Researcher: The target is a DUF2849 domain-containing protein from Alphaproteobacteria: MKVITANRLLDGDVVWLGAGNAWVERITMAEVFEGKDAVAGALATGAAAEKNQEVVGVYDTDVTLENGVITPKRLREKIRAAGPTTHPNLGKQAQAVSA

The starting nanobody is: EVQLLESGGGEVQPGGSLRLSCAASGFTFSSSPMSWYRQAPGKQREWVSTIFTSGVTRYAESVKGRFTISRDNAKNTLYLQMSSLRAEDTAVYYCATYNPFSSYYYYGPPAYWGQGTLVTVKP

Here is the predicted structure of the unmutated complex.
């Protein structure tokens, strides 16, 4: 399974491609793609949004479902999904990573 | 306000079938991933199945091949077709969805849950 991710150009926030070609701020709301053709189509949608200066750095990344929770396979993507839209200091996400 | 109402539970013989429904309101159903969870007495709630907005489905290994999740976006209704039911499938089944509003920046378990519908598979 794959999701499409980017950064929003206006504020740099981490976003994912959701239903209706909307960019969502939560990976749990991302549209999930399976198969080469579906991923290629989604990347083309992302490329168009990049050309329109909505987002930058469009790419696909692998995800799994762990107990109904969409979870990126790579650590870098887990960190991106867990972070706030702005990360100025220690919010609820900082509480989740401190142990 | 998000509301999820499950129905279709009941008693069934081993090997039997049931179809669960979940009526949803208060959010944009067609833009939201939807999940089924279940909780047997004395056990932790466990994930059963998810359907994404793209139509991609996923199942817990324990139900794969026996359960089918589907959705009807025109009716704002989520379904779980259960077949080949076993005693271990006895549980309260919950419909769940993720936060469709921008209140928090977490990825994690569903934020909204129904009251559940009981499925009992006779021993």

Modeller: Every structure and outcome here comes from computer predictions of the interface, with nothing measured in a lab.

Researcher: Numbering sequentially along each chain, the first step is V56M with P100I. The binder's V56 rests on target V32, and its P100 on target M29. What happens?

Modeller: The modelled interaction gets much weaker, with no reliable pose. Either larger side chain may fit poorly.

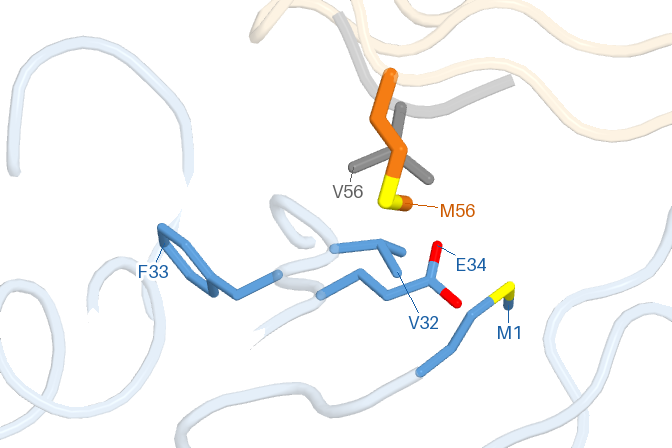
V56M near target V32 and E34, with the old side chain gray, the new one orange and the target blue. In every panel, a dashed line is a polar contact in that particular model; the text follows the consensus of the predictions, so the two can differ.

Researcher: What about R58I with F101E? R58 touches target M1 and L65 and forms a salt bridge with E34, while F101's backbone hydrogen-bonds to target R26.

Modeller: That is expected to hurt badly. No dependable pose emerges, but isoleucine cannot form the salt bridge, which may contribute.

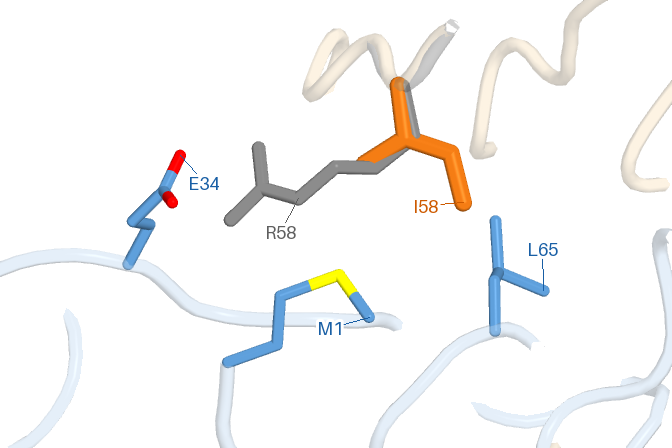
R58I, overlaid on the earlier pose, beside target M1, E34 and L65.

Researcher: Suppose that arginine changes through R58V, alongside Y105T, whose tyrosine lies against target T85?

Modeller: Predicted binding falls sharply, and the placement is uncertain. Both replacements are shorter and may fail to reach their partners.

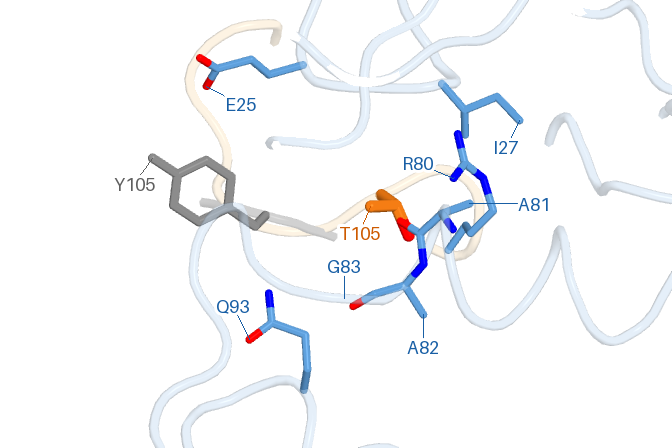
Y105T, overlaid on the earlier pose, near target A81, A82 and G83.

Researcher: Next come S31T and Y107R. S31 grazes target A19 and M29, and Y107 sits against target I27, V69, P72 and A81.

Modeller: They are predicted to weaken binding greatly. The new contacts are unresolved, though a charge plausibly suits that nonpolar patch poorly.

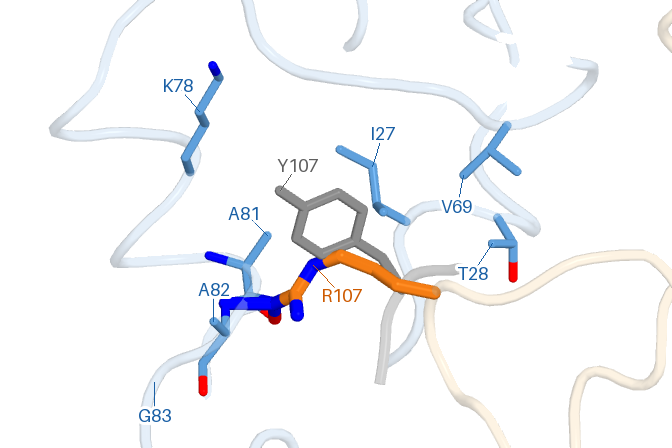
Y107R near target I27, V69 and A81.

Researcher: And S30G, S31I and F52L? Both serines skim target A19, S31 also M29, and F52 covers target V32 and L65.

Modeller: The modelled interaction is far weaker, without a settled pose. Losing the aromatic ring could matter, but its effect isn't isolated.

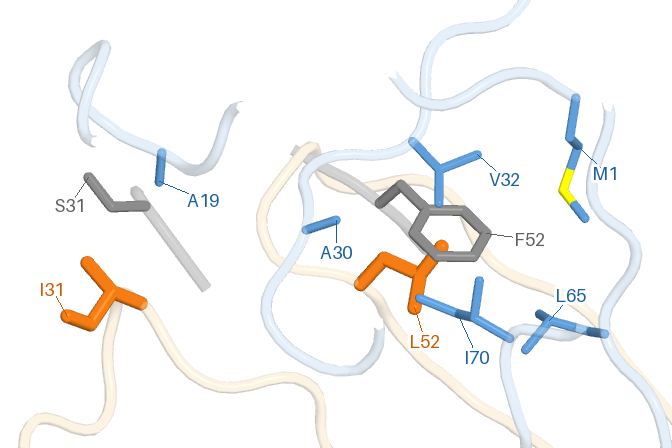
F52L and S31I near target A19, V32 and L65.

Researcher: What if F52L and R58V, both at residues touching target L65, join Y106E, whose tyrosine leans on target K92?

Modeller: This is expected to hurt severely, and no clear pose forms. Glutamate could pair with lysine, but probably cannot make up for losing three large side chains.

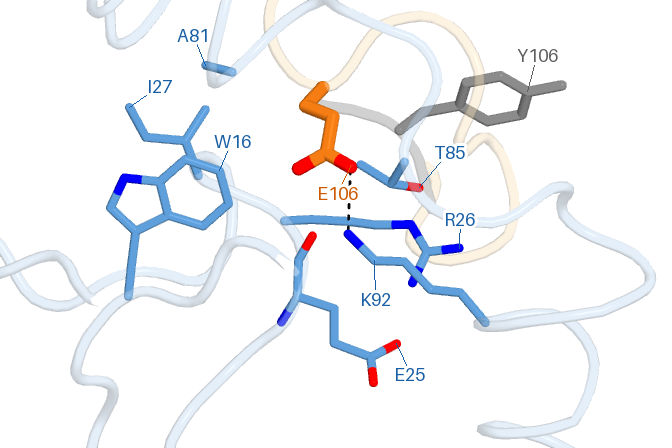
Y106E near target R26, T85 and K92.

Researcher: How about T50G with S54P? T50 meets target L65, and S54 touches target E31 and hydrogen-bonds to the V32 backbone.

Modeller: Predicted binding drops steeply. The geometry is uncertain, but glycine offers no side chain for packing and proline cannot donate that hydrogen bond.

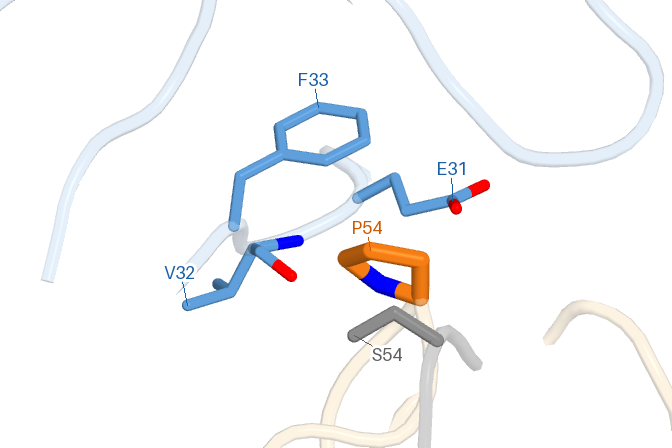
S54P, overlaid on the earlier pose, beside target E31, V32 and F33.

Researcher: Then T53A, R58N and F101Y? On the target, T53 contacts A19, R58 pairs with E34, and F101's backbone bonds to R26.

Modeller: The modelled interaction weakens greatly, leaving no trustworthy pose. Each variant lacking R58 fares badly, which suggests it matters, although it never changes alone.

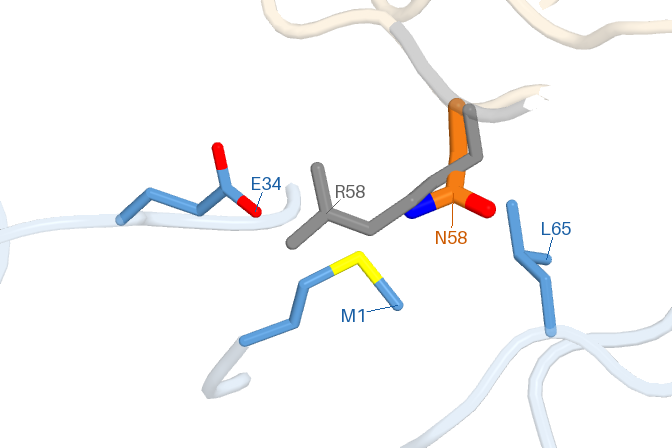
R58N beside target M1, E34 and L65.

Researcher: Now take N99D and Y104G in CDR3. N99 brushes target M29, and Y104's backbone hydrogen-bonds to target R26.

Modeller: The pair is predicted to strengthen binding, so this becomes the template for further mutations. D99 forms a salt bridge with target R26, while G104 only grazes target E25. Charge pairing may drive the gain, perhaps helped by a more flexible loop.

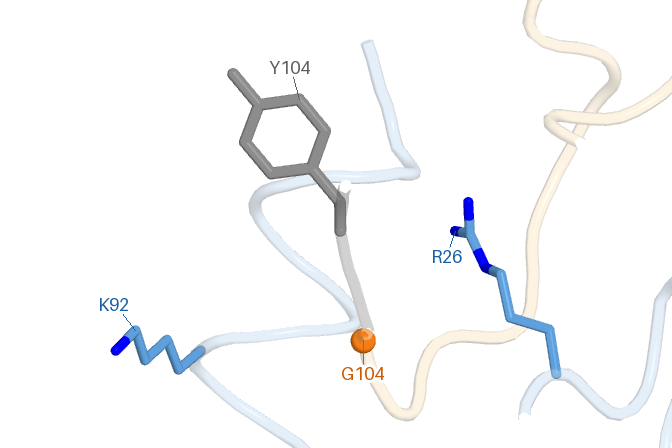
Y104G near target R26 and K92.

Researcher: On that template, what about Y98R, S103D and Y107R? Y98 touches target T28 and hydrogen-bonds to the G68 backbone. S103 skims target E25, and Y107 covers target I27, V69 and A81.

Modeller: They are expected to hurt a great deal. No reliable pose remains, and arginines may be poor substitutes for the two packed rings.

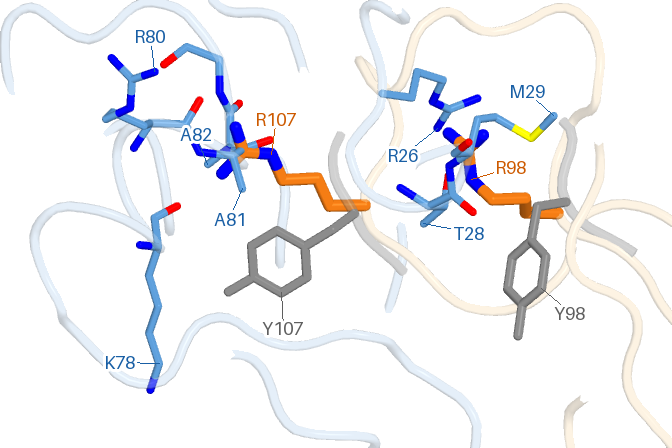
Y107R and Y98R, overlaid on the earlier pose, near target T28 and A81.

Researcher: And Y98H, D99E and G104Y? These alter the residues bonding to target G68, pairing with R26 and brushing E25, respectively.

Modeller: Binding is predicted to be far weaker, with the contacts unresolved. Histidine may fall short of G68, or the added bulk at 99 and 104 may disturb the loop.

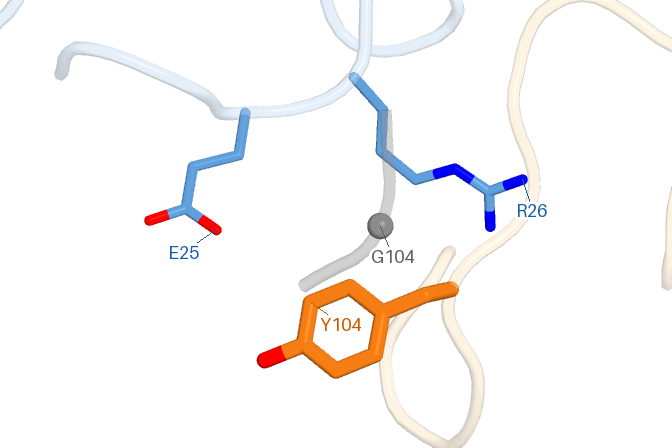
G104Y, overlaid on the earlier pose, beside target E25 and R26.

Researcher: What of P33W with Y107W? P33 rests on target M29, and Y107 on the patch around target V69.

Modeller: The modelled interaction becomes much weaker and has no convincing pose. Tryptophan may be too bulky at either site.

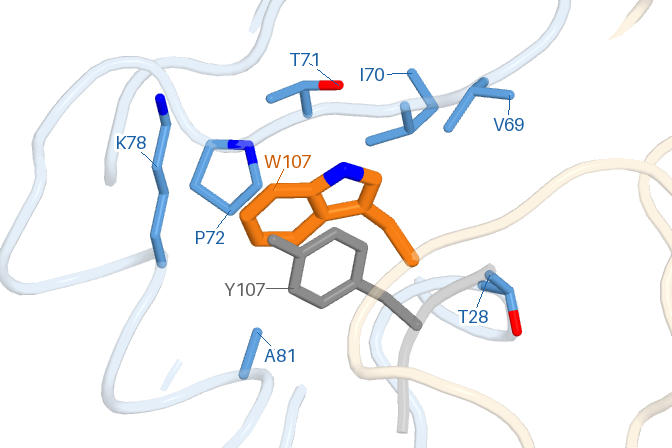
Y107W near target V69, P72 and A81.

Researcher: Suppose Y107W, at that same patch, comes with G104N and P109H? G104 lightly contacts target E25, as P109 does target V69.

Modeller: That is expected to hurt. W107 only grazes V69, N104 skims target V97, and H109 finds no consistent partner. The larger ring seems unable to reproduce tyrosine's packing.

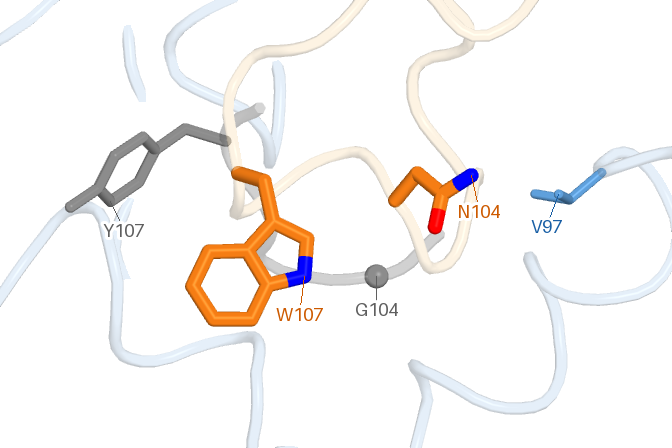
Y107W and G104N with target V97, the old binder overlaid on the new pose.

Researcher: How does S54E fare with Y107L? S54 lies against target E31 and bonds to the V32 backbone, while Y107 spans target I27, V69 and A81.

Modeller: Predicted binding is much weaker, and the binder has no definite placement. Glutamate may be repelled by target E31, and leucine may cover the nonpolar patch less well.

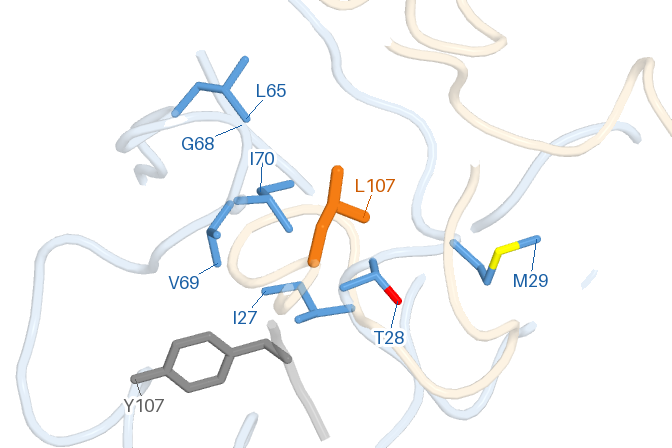
Y107L, overlaid on the earlier pose, near target I27, T28 and V69.

Researcher: Next are T50V and P100R, where the threonine contacts target L65 and the proline target M29.

Modeller: These are predicted to weaken binding. Both positions keep their partners, and binder Y107 adds target T71, so the contacts don't explain the loss.

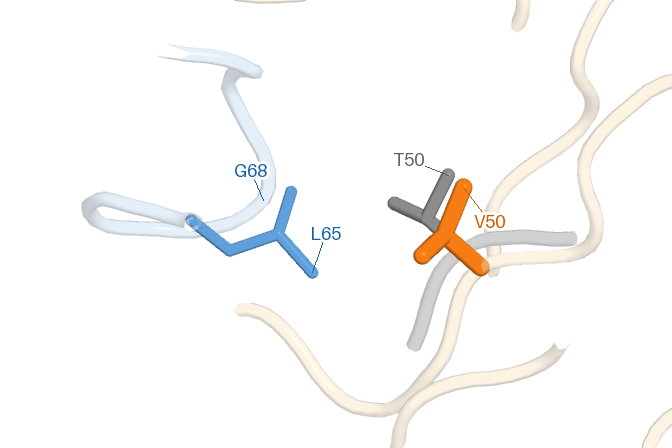
T50V beside target L65 and G68.

Researcher: What about S102G and S103T? S102 brushes target R26, and S103 target E25.

Modeller: The modelled interaction gets stronger, and both mutations join the template. G102's backbone hydrogen-bonds to target R26, and T103 skims target Q95. Binder Y98 now also rests on target G68, though P100 loses its packing against target M29. Glycine may let the loop turn its backbone toward R26, but the two mutations aren't separated.

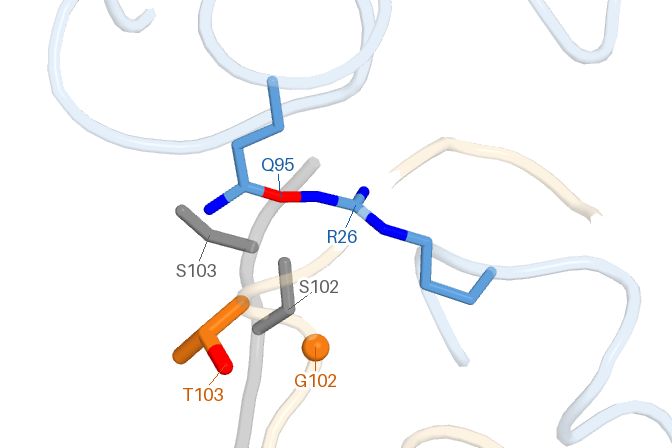
S103T and S102G with target R26 and Q95, the old binder overlaid on the new pose.

Researcher: Then T50V, V56K and G104Q? T50 meets target L65, V56 sits on target V32, and G104 now grazes target R26 and Q95.

Modeller: This step is expected to hurt badly, and gives no dependable pose. Lysine puts a charge beside a nonpolar valine, and glutamine may restrict the loop. T50V could also contribute, since both variants carrying it lose ground.

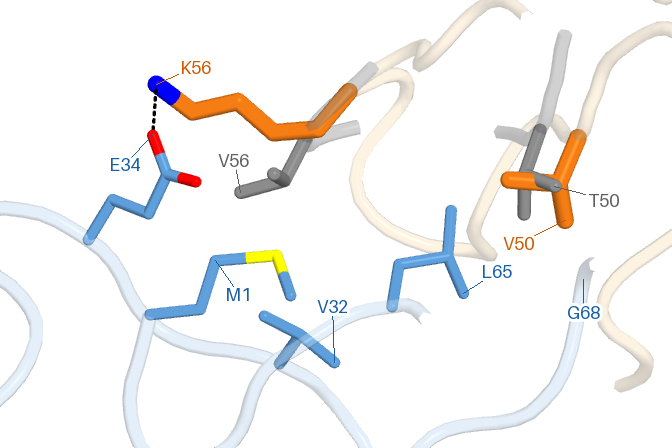
V56K and T50V near target V32, E34 and L65.

Researcher: And V56I, D99N and G108E? V56 touches target V32, D99 has the salt bridge to target R26, and G108 lightly contacts target T28 and V69.

Modeller: Together they are expected to help, and they make the new template. I56 reaches target V32, F33 and E34. E108 takes over the salt bridge with target R26, while N99 lies against that arginine and makes a backbone hydrogen bond to it. Binder F52 adds target M1 and I70, and P100 regains target M29, but Y107 loses target I27 and A81, and P109 loses target V69. Broader packing and a fuller grip on R26 probably outweigh those losses.

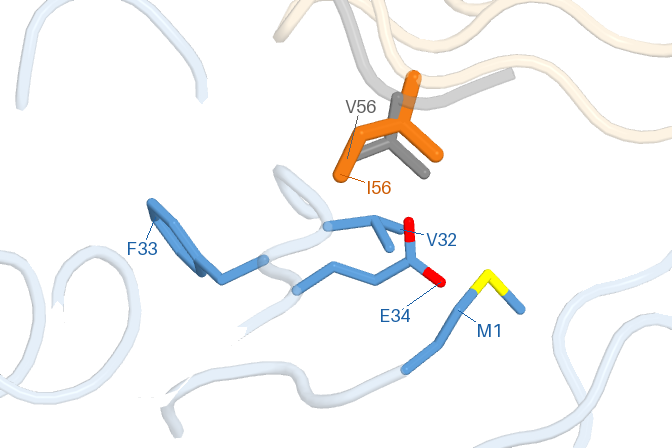
V56I beside target M1, V32, F33 and E34.

Researcher: What happens with T50Y and N99D? T50 contacts target L65, and N99 has that packing and hydrogen bond with target R26.

Modeller: The modelled interaction gets far weaker. Y50 touches target L65, G68 and I70, but the pose shifts and D99 merely brushes target M29. Binder Y106 gains target A82, and Y107 bonds to the target's K78 backbone. Meanwhile S54 loses its bond to target V32, I56 leaves target F33, and P100 leaves target M29. The bulky tyrosine may lever the binder out of place, and aspartate may be unwelcome with E108 already paired to R26.

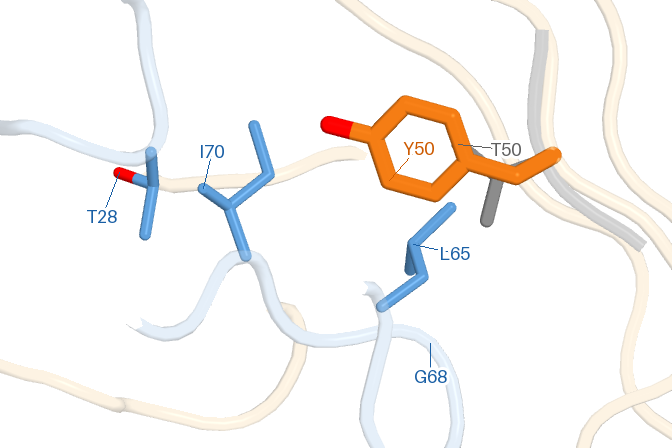
T50Y near target T28, L65, G68 and I70.

Researcher: Which design ranks best overall?

Modeller: The template carrying V56I, S102G, S103T, Y104G and G108E, with position 99 back to asparagine. It is predicted to bind far better than the start, with moderate confidence in its interface.

Its sequence is: EVQLLESGGGEVQPGGSLRLSCAASGFTFSSSPMSWYRQAPGKQREWVSTIFTSGITRYAESVKGRFTISRDNAKNTLYLQMSSLRAEDTAVYYCATYNPFGTGYYYEPPAYWGQGTLVTVKP

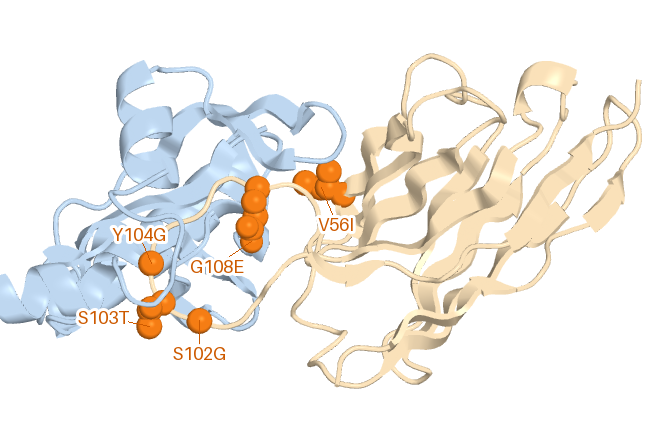
The final complex, with the target pale blue, the binder pale orange and the side chains that differ from the start as orange spheres.

Researcher: So what does this target want from a binder?

Modeller: The predictions favor two salt bridges: binder R58 to target E34, and one acidic CDR3 residue to target R26. In the best design that is E108, supported by backbone hydrogen bonds from N99 and F101, in a loop with glycines at 102 and 104.

They also favor nonpolar cover for target V32 and L65, from aromatic W47 and F52 and a branched residue such as I56. Small T50 and hydrogen-bonding S54 fit alongside, prolines at 33 and 100 meet target M29, and tyrosines at 37, 98 and 107 engage target N67, G68 and V69.

They disfavor variants that lose R58, F52 or Y98, replace Y107, add bulk at 33 or 50, or put a charge at 54 or 56. Because the mutations always come in groups, each preference at a single position remains an inference.